Researcher: This site mixes greasy leucine and methionine side chains with charged and polar ones, across helices and loops. How does a binder cover the nonpolar parts without leaving polar groups stranded from water? The target is an ArsR/SmtB family metalloregulator from the Agrobacterium tumefaciens complex, and the binder is a nanobody.

Target sequence: MQSCKISNYDDAARFLFVLANSKRLTMLRLLLSTEIQVGELANMTDLSPSATSQHLALMRTSGLVKTRREAQTVYYSCDSVAIERFLEMLHKLPLSVEPDPEC

Starting nanobody: QVQLQESGGGLVQAGGSLRLSCAASERSFSILFVGWFRQGPGKEREFAAAIFEPTGKTYYADSVKGRFTISRDNDKNTVYLQMNSLKPDDTAVYYCAAATRLRGADLSAPENYAYWGQGTQVTVSS

Predicted complex (target, then binder):
């Protein structure tokens, strides 16, 4: 008898739902690499601070980013191996929605 | 393990233009920024321009804004620096560099760049 490693598809769907946004993917790529406050992240993603905070709240509530407070400043980061592996896989995938016949 | 190779340097008269190229040996997920630094005679290496790999957003030092344009060709793993309205003060060895992380959100800090090319000389005559 061989047991399979079984994924919880409800948790996987919630994970993918959070990742289905280009700005959140960009934020996560940055947050894997450095700790960033909202204003700097907003500037690097071309969003208002308010829009950036909304994306960060969704990702924090989903457990994908963490915060550290220093005085009046909140810093965000991501140390998720799952996010790192997912973004690395996306980097290697073709960008077309149609199958590549050469693959 | 990314290797960077600059090309396109040379001698040009003031007011002229040059286009530098930086070819990367591979397309690496770990690369966050690709940028250009320059080092003039007797000077420290200084930031000129960078491009954010995931979105293509560009950044420039004040001394080159409006005259230099950084761009990329993802198919060729190549980043370009178009230099217009060149001045004698632009004379330097130009280095291509790649950053895999960004401590303190400081693009101008050479210590954030893990990979460096060998440099290409740009000489602007008066």
């Amino acid at each position: 008898m061989q047991s399979c490693k079984i994924s919880n598809y409800d948790d996987a769907a919630r994970f993918l739902f959070v990742l289905a946004n280009s700005k959140r993917l960009t934020m996560l790529r940055l947050l894997l690499s450095t700790e960033i406050q909202v204003g700097e992240l907003a500037n690097m993603t071309d969003l208002s601070p308010s829009a950036t905070s909304q994306h960060l709240a969704l990702m924090r509530t989903s457990g994908l980013v963490k915060t550290r407070r220093e005085a009046q400043t909140v810093y965000y980061s991501c140390d998720s191996v799952a996010i790192e592996r997912f973004l690395e896989m996306l980097h290697k995938l073709p960008l077309s929605v149609e199958p590549d016949p050469e693959c | 393990q990314v290797q960077l190779q600059e090309s396109g340097g040379g001698l040009v008269q003031a007011g002229g233009s040059l286009r530098l190229s930086c070819a990367a040996s591979e397309r690496s997920f770990s690369i966050l920024f690709v940028g250009w630094f320059r080092q003039g005679p007797g000077k420290e290496r200084e930031f000129a321009a960078a491009i954010f790999e995931p979105t293509g957003k560009t950044y420039y030092a004040d001394s080159v804004k409006g005259r230099f344009t950084i761009s990329r060709d993802n198919d060729k793993n190549t980043v370009y620096l178009q230099m217009n309205s060149l001045k004698p003060d632009d004379t330097a060895v130009y280095y291509c560099a790649a950053a895999t992380r960004l401590r303190g959100a400081d693009l101008s800090a050479p210590e954030n760049y893990a990979y460096w090319g060998q440099g290409t000389q740009v000489t602007v005559s008066s």

Modeller: Every structure and binding effect here is computed, and none is measured. Numbering is sequential along each chain, without an antibody scheme. Each mutant is built on and compared with the working design, the best so far, which stays in place until something beats it.

Researcher: Does the nanobody bind more tightly or more loosely with p.Glu53Tyr + p.Thr100Ala?

Modeller: Far more loosely, by prediction. Originally, Glu53 in CDR2 has no lasting target contact, and Thr100 in CDR3 only grazes target Ser33. The mutant has no reliable placement, so neither replacement can be singled out.

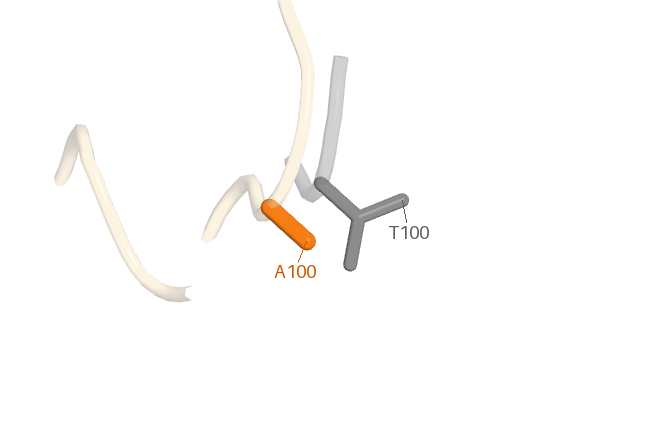
Position 100 is shown for p.Thr100Ala, old side chain gray and new orange, with no target residue (blue in these close-ups) near enough to draw. In every panel, a dashed line is a polar contact in that particular model; only those that persist from model to model count as bonds in the text.

Researcher: Is p.Thr100Glu an improvement?

Modeller: No, a predicted step backward. Threonine's light touch on target Ser33 gives way to an uncertain binding arrangement. A longer, charged side chain may fit poorly here, but there are no dependable contacts to confirm that.

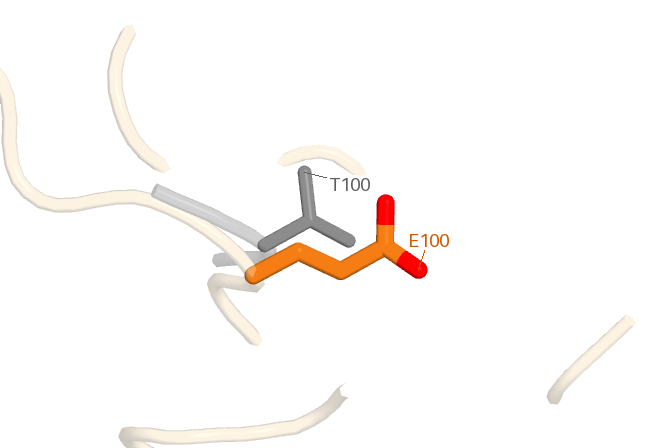
The replacement p.Thr100Glu is shown, with no target residue within drawing range.

Researcher: Is p.Ser30Asp + p.Glu53Asp an upgrade?

Modeller: No, a sideways move in predicted binding. CDR1 position 30 hydrogen-bonds to target Arg29 through its backbone, which aspartate does equally well, and position 53 stays disengaged. Binder Lys57 gains contact with target Asp46, while binder Arg27 loses a hydrogen bond to the backbone of target His91. Neither replacement is kept.

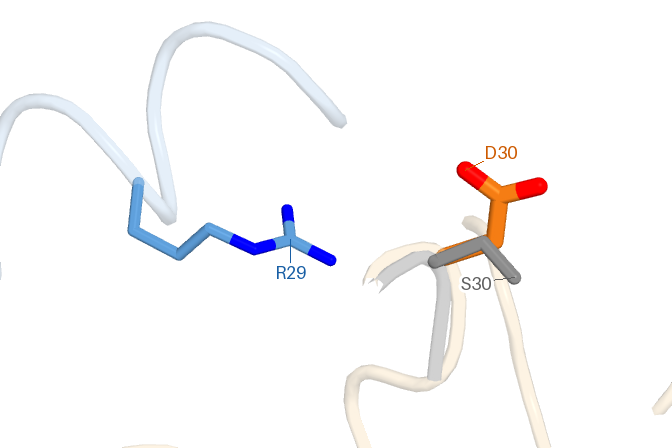
The replacement p.Ser30Asp is shown with target Arg29.

Researcher: Does p.Phe33Tyr + p.Lys57Trp raise, lower or preserve binding?

Modeller: It lowers predicted binding sharply. Phe33 in CDR1 normally rests against target Met44, while Lys57 in CDR2 forms a salt bridge with target Asp46 and a hydrogen bond to the Asn43 backbone. The mutant cannot be placed with confidence. Tryptophan cannot supply that charge, and tyrosine adds a hydroxyl near a greasy surface, so either could be responsible.

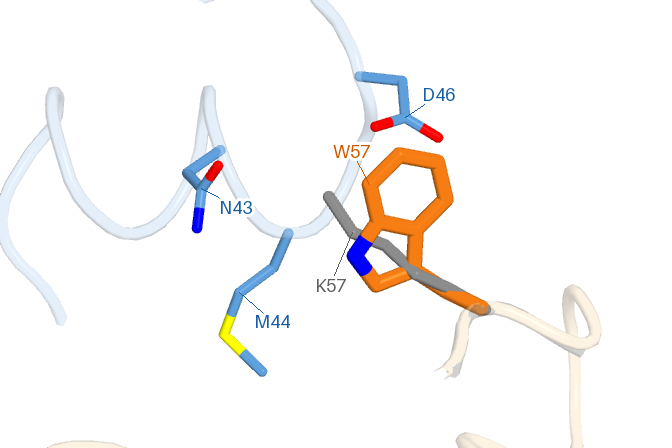
The replacement p.Lys57Trp is shown with target Asn43, Met44 and Asp46, the mutant overlaid on the earlier pose.

Researcher: Tighter or looser with p.Phe33His + p.Leu102Ser?

Modeller: Much looser, according to the prediction. Beforehand, Phe33 meets target Met44, and the backbone of CDR3 Leu102 hydrogen-bonds to target Thr34. Afterwards no trustworthy arrangement emerges. Both replacements make hydrophobic side chains polar, which may weaken the packing, but their effects cannot be separated.

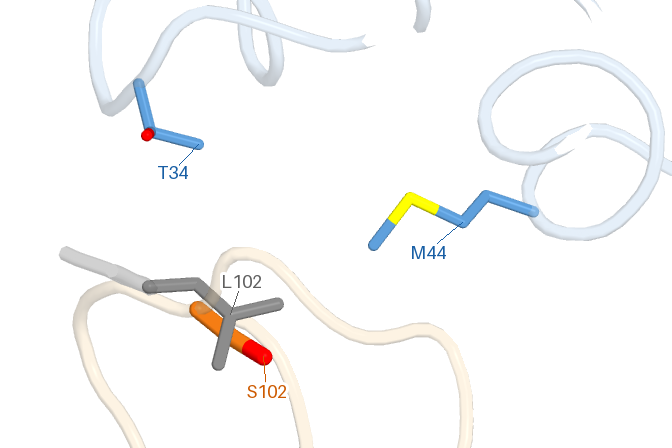
The replacement p.Leu102Ser is shown with target Thr34 and Met44.

Researcher: Does p.Tyr59Lys + p.Gly104Val improve on the working design?

Modeller: Yes, a large predicted improvement, and both are carried forward. CDR2 Tyr59 only brushes target Met44, and neither Lys59 nor either residue at CDR3 position 104 holds a lasting contact. Instead, binder Ala105 settles against target Glu40 and Met44, its backbone hydrogen-bonding to Asn43, although Arg27 loses its bond to the target's His91 backbone. Valine may restrict a loop that glycine leaves flexible, but the credit belongs to the pair.

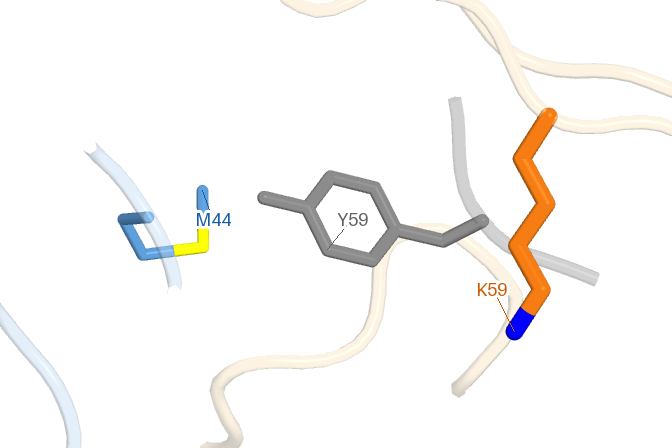
The replacement p.Tyr59Lys is shown with target Met44.

Researcher: Would p.Ala105Phe + p.Ala109Arg be an upgrade?

Modeller: Yes, a predicted upgrade, and both join the working design. Phe105 gives up alanine's backbone bond to target Asn43, but keeps Glu40 and Met44 and also reaches Ile36. CDR3 position 109 stays off the target. Binder Lys57 now leans on Met44, Lys59 hydrogen-bonds to Asn43, and Leu102 trades its Met44 contact for a backbone bond with target Ser33. A ring covering isoleucine and methionine is a plausible explanation, though Arg109 could contribute indirectly.

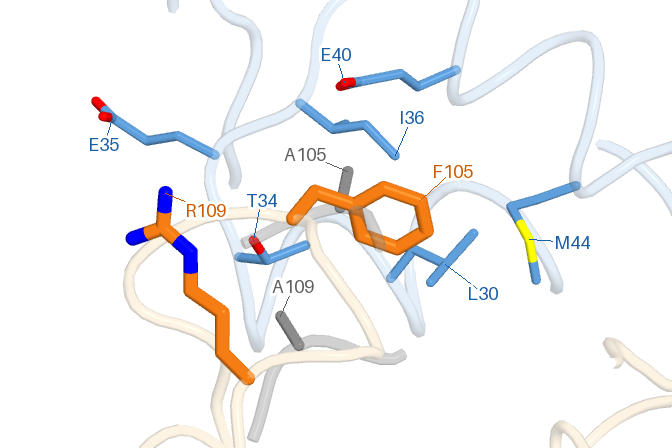
The pair p.Ala105Phe + p.Ala109Arg is shown with target Leu30, Thr34, Glu35, Ile36, Glu40 and Met44, the old binder overlaid on the new pose.

Researcher: What does p.Ser30Arg do to binding?

Modeller: It preserves predicted binding, so serine stays. Arginine makes the same backbone hydrogen bond to target Arg29. With aspartate also tolerated earlier, the side chain here seems to matter little.

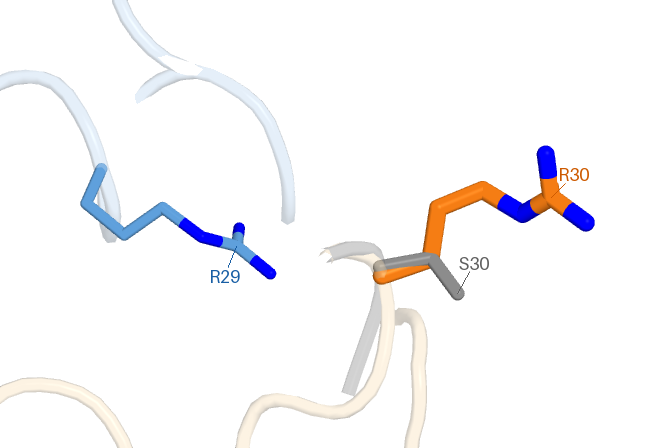
The replacement p.Ser30Arg is shown with target Arg29.

Researcher: Is binding tighter or looser with p.Ser30Arg + p.Lys57His?

Modeller: It is predicted to be far looser. Arg30 exchanges the backbone bond to target Arg29 for a salt bridge with Glu84. His57 still touches target Met44 and hydrogen-bonds to Asn43, but lysine's salt bridge with Asp46 disappears, as does the bond from binder Lys59 to Asn43. Since p.Ser30Arg alone is neutral, suspicion falls on histidine, which is shorter than lysine and mostly uncharged.

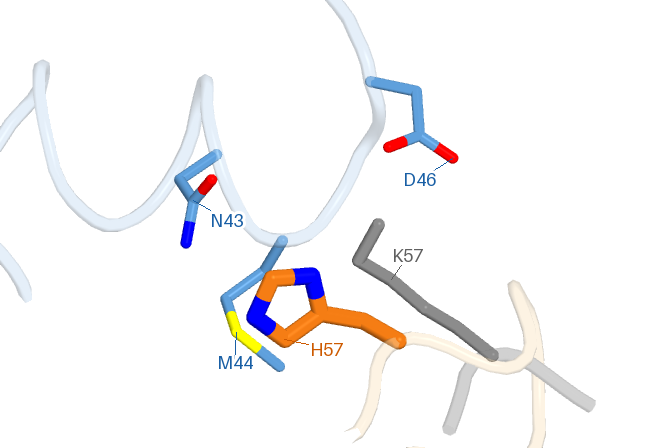
The replacement p.Lys57His is shown with target Asn43, Met44 and Asp46.

Researcher: Is p.Phe29Trp an improvement?

Modeller: No, the prediction is a step back. Phe29 in CDR1 nestles among target Arg29, Leu87, Glu88 and His91, with a backbone bond to Arg29. Tryptophan keeps all that and adds Glu84. However, binder Lys59 loses its bond to Asn43, and Leu102 rearranges against target Ser33 and Thr34. The larger ring may shift the whole nanobody, at a cost elsewhere.

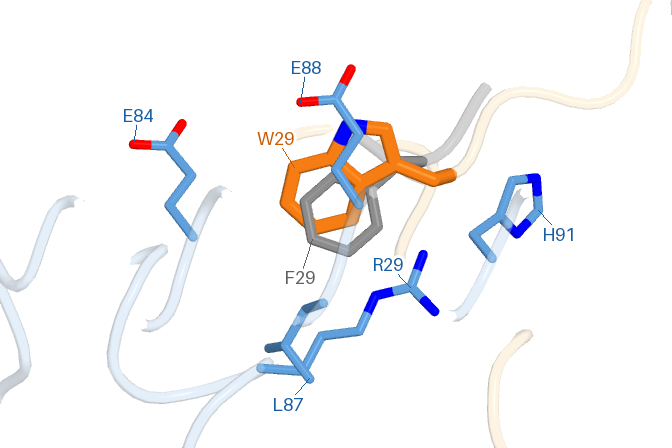
The replacement p.Phe29Trp is shown with target Arg29, Glu84, Leu87, Glu88 and His91.

Researcher: On the current working design, is p.Thr100Glu an upgrade?

Modeller: No, it is again a predicted downgrade. Glutamate skims target Ser33 just as threonine does, so the contacts do not explain the loss. Threonine may help shape CDR3.

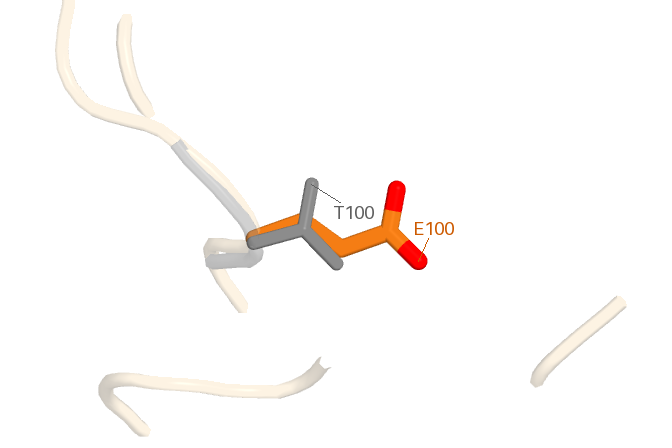
Position 100 is shown for p.Thr100Glu, with no target residue close enough to appear.

Researcher: Does p.Pro110Ala raise binding, lower it or leave it alone?

Modeller: It lowers predicted binding. Neither residue at this CDR3 position holds on to the target, yet binder Lys59 loses its bond to target Asn43. Proline's constrained backbone may support the loop's shape.

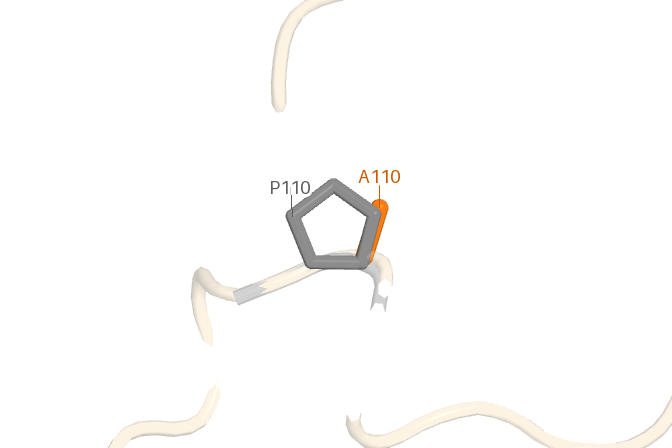
The replacement p.Pro110Ala is shown, with no target residue near enough to include.

Researcher: Does p.Phe105Gly bind more tightly or more loosely?

Modeller: Far more loosely, as modelled. The ring's contacts with target Ile36, Glu40 and Met44 shrink to a faint touch on Glu40. The bond from binder Lys59 to Asn43 and the backbone pairing of Leu102 with Ser33 also go. This lone replacement suggests that Phe105 anchors CDR3, though glycine's flexibility may add to the loss.

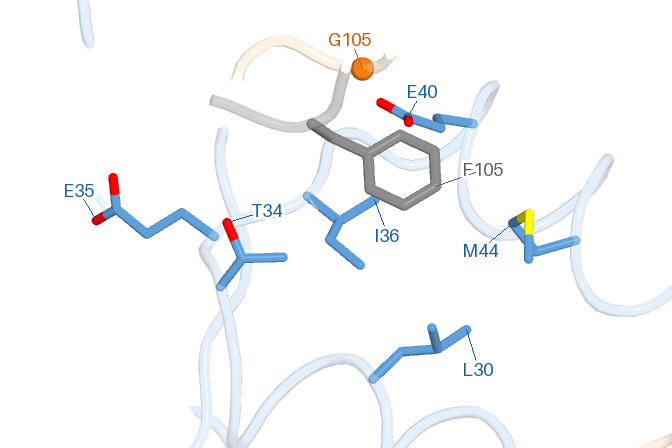
The replacement p.Phe105Gly is shown with target Leu30, Thr34, Glu35, Ile36, Glu40 and Met44.

Researcher: Would p.Lys59Leu be an improvement?

Modeller: Yes, a predicted improvement, and it enters the working design. Lysine's hydrogen bond to target Asn43 is replaced by leucine lying against Met44. Covering methionine with a compact nonpolar side chain is probably worth more than a polar bond that competes with water.

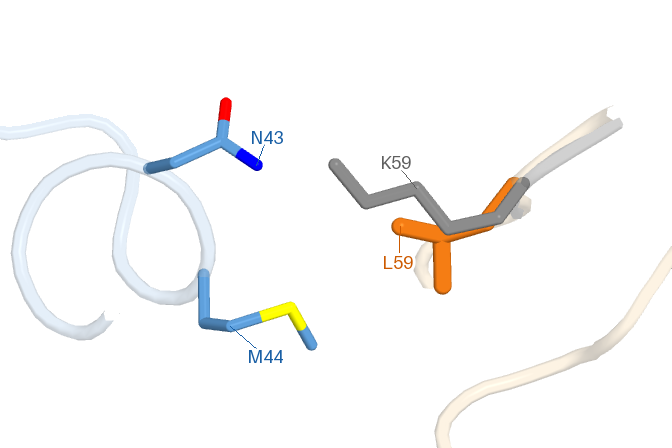
The replacement p.Lys59Leu is shown with target Asn43 and Met44.

Researcher: Is p.Thr55Ser + p.Leu102His an upgrade?

Modeller: No, a large predicted downgrade. In CDR2, serine loses threonine's contact with target Thr26. His102 touches target Leu30, Thr34, Ile36 and Met44, but lacks leucine's backbone bonds to Ser33 and Thr34. Binder Phe105 leaves Ile36 and Met44, and Leu59 leaves Met44, even as binder Arg27 and Phe29 gain bonds to target His91. Histidine may displace better-suited side chains, although the serine could share the blame.

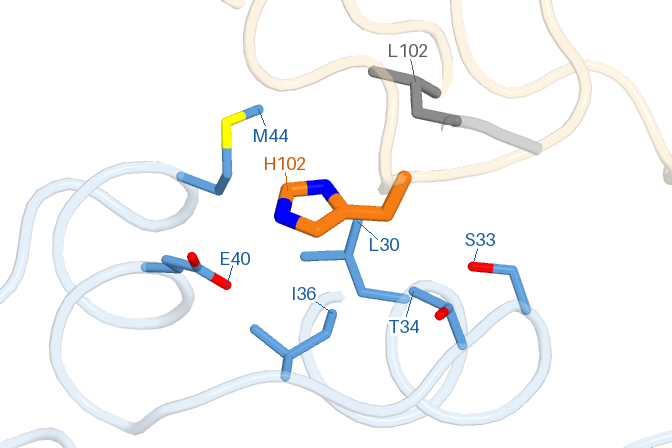
The replacement p.Leu102His is shown with target Leu30, Ser33, Thr34, Ile36, Glu40 and Met44, the old binder overlaid on the new pose.

Researcher: How does p.Phe29Leu + p.Leu32Ser affect binding?

Modeller: It lowers the predicted affinity. Leu29 retains target His91 and the backbone bond to Arg29, but loses the ring's packing against Arg29, Leu87 and Glu88. CDR1 position 32 switches from resting on Arg29 to hydrogen-bonding with it and Ser33. Binder Ser30 loses its bond to Arg29, Phe33 leaves target Met44, and Phe52 moves from target Thr26 to Arg29, while Leu102 and Phe105 pick up Thr34. The new contacts apparently do not repay the lost packing, whichever replacement matters more.

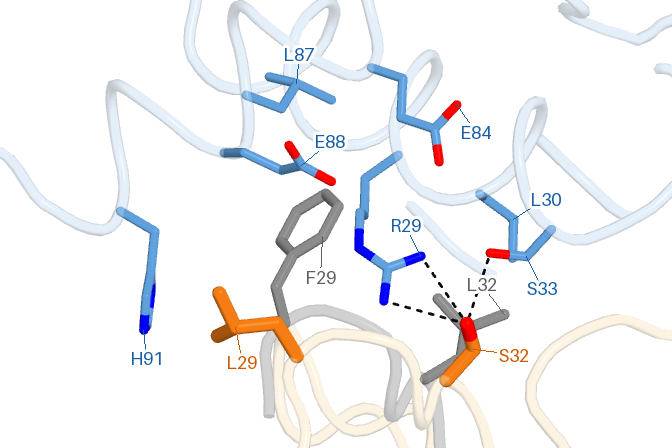
The pair p.Phe29Leu + p.Leu32Ser is shown with target Arg29, Leu30, Ser33, Glu84, Leu87, Glu88 and His91.

Researcher: Is p.Thr100Val + p.Leu102Ala tighter or looser?

Modeller: Much looser in the prediction. Val100 loses threonine's slight contact with target Ser33, and Ala102 only grazes Thr34, without the backbone bonds. Binder Leu59 leaves Met44, while Arg27 and Phe29 again gain bonds to target His91. Leucine's side chain may position the backbone for bonding, but valine's part is unresolved.

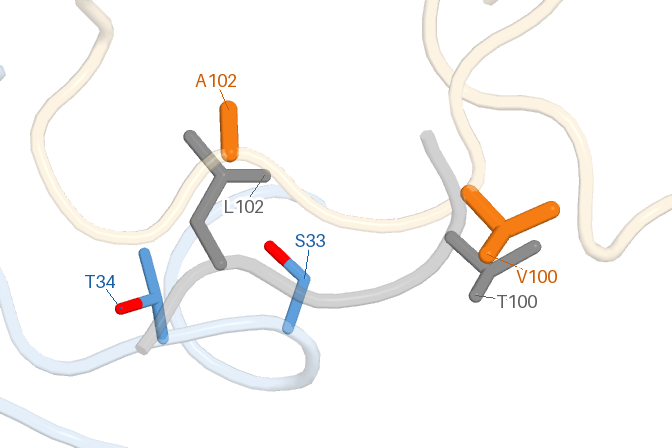
The pair p.Thr100Val + p.Leu102Ala is shown with target Ser33 and Thr34.

Researcher: Does p.Arg101Lys improve things?

Modeller: No, predicted binding is roughly equal, so arginine stays. Arg101 in CDR3 hydrogen-bonds to the backbone of target Leu32, whereas lysine only brushes Leu32 and Ser33. That bond seems dispensable, at least when the positive charge remains.

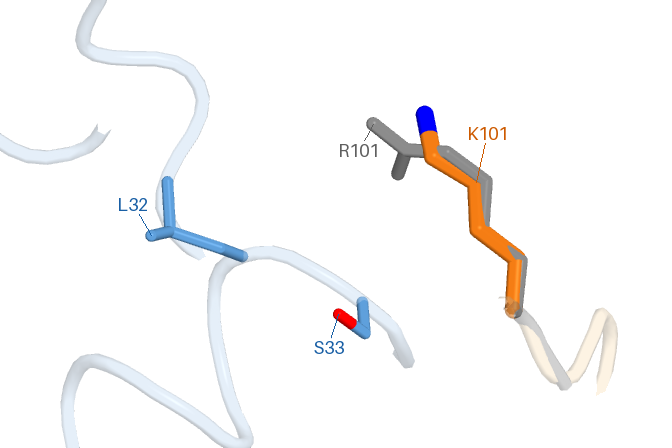
The replacement p.Arg101Lys is shown with target Leu32 and Ser33.

Researcher: Which design comes out best overall?

Modeller: The one carrying p.Tyr59Leu + p.Gly104Val + p.Ala105Phe + p.Ala109Arg. It is predicted to bind far better than the start, with a confidently modelled interface.

Final nanobody: QVQLQESGGGLVQAGGSLRLSCAASERSFSILFVGWFRQGPGKEREFAAAIFEPTGKTLYADSVKGRFTISRDNDKNTVYLQMNSLKPDDTAVYYCAAATRLRVFDLSRPENYAYWGQGTQVTVSS

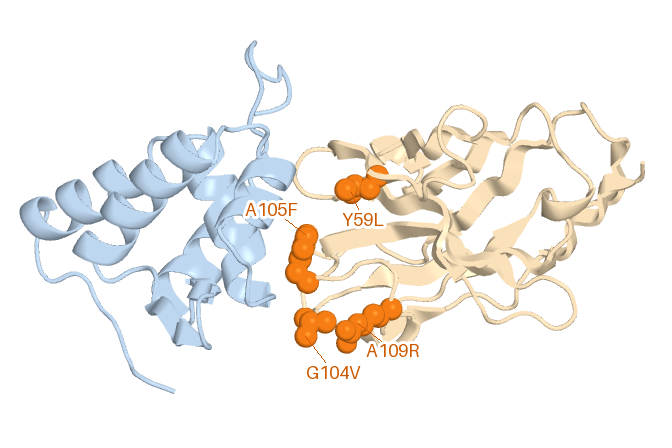
The final complex is shown with the target pale blue, the binder pale orange and side chains differing from the start as orange spheres.

Researcher: What does this target want from a binder?

Modeller: The predictions favor nonpolar cover around target Met44, supplied by binder Phe33, Phe52, Leu59 and Phe105, the last also reaching Ile36. Beside that patch, they favor a long, positive side chain at binder position 57 to pair with target Asp46. Against target Arg29, Leu87, Glu88 and His91, binder Phe29 appears to be the best size tried.

They also favor keeping the backbone bonds from binder Leu102 to target Ser33 and Thr34, along with Thr100 and Pro110, which may support CDR3. Val104 and Arg109 come from improved pairs, but their individual value is unknown. Binder positions 30 and 101 tolerate some change.

The predictions argue against removing the ring at binder position 105, enlarging it at 29 or placing glutamate at 100. Losing the charge at 57 and making 33 or 102 more polar also look risky, though that evidence comes from paired replacements. Extra hydrogen bonds are no reason in themselves to prefer a design, since here they repeatedly accompany lost packing and weaker predicted binding.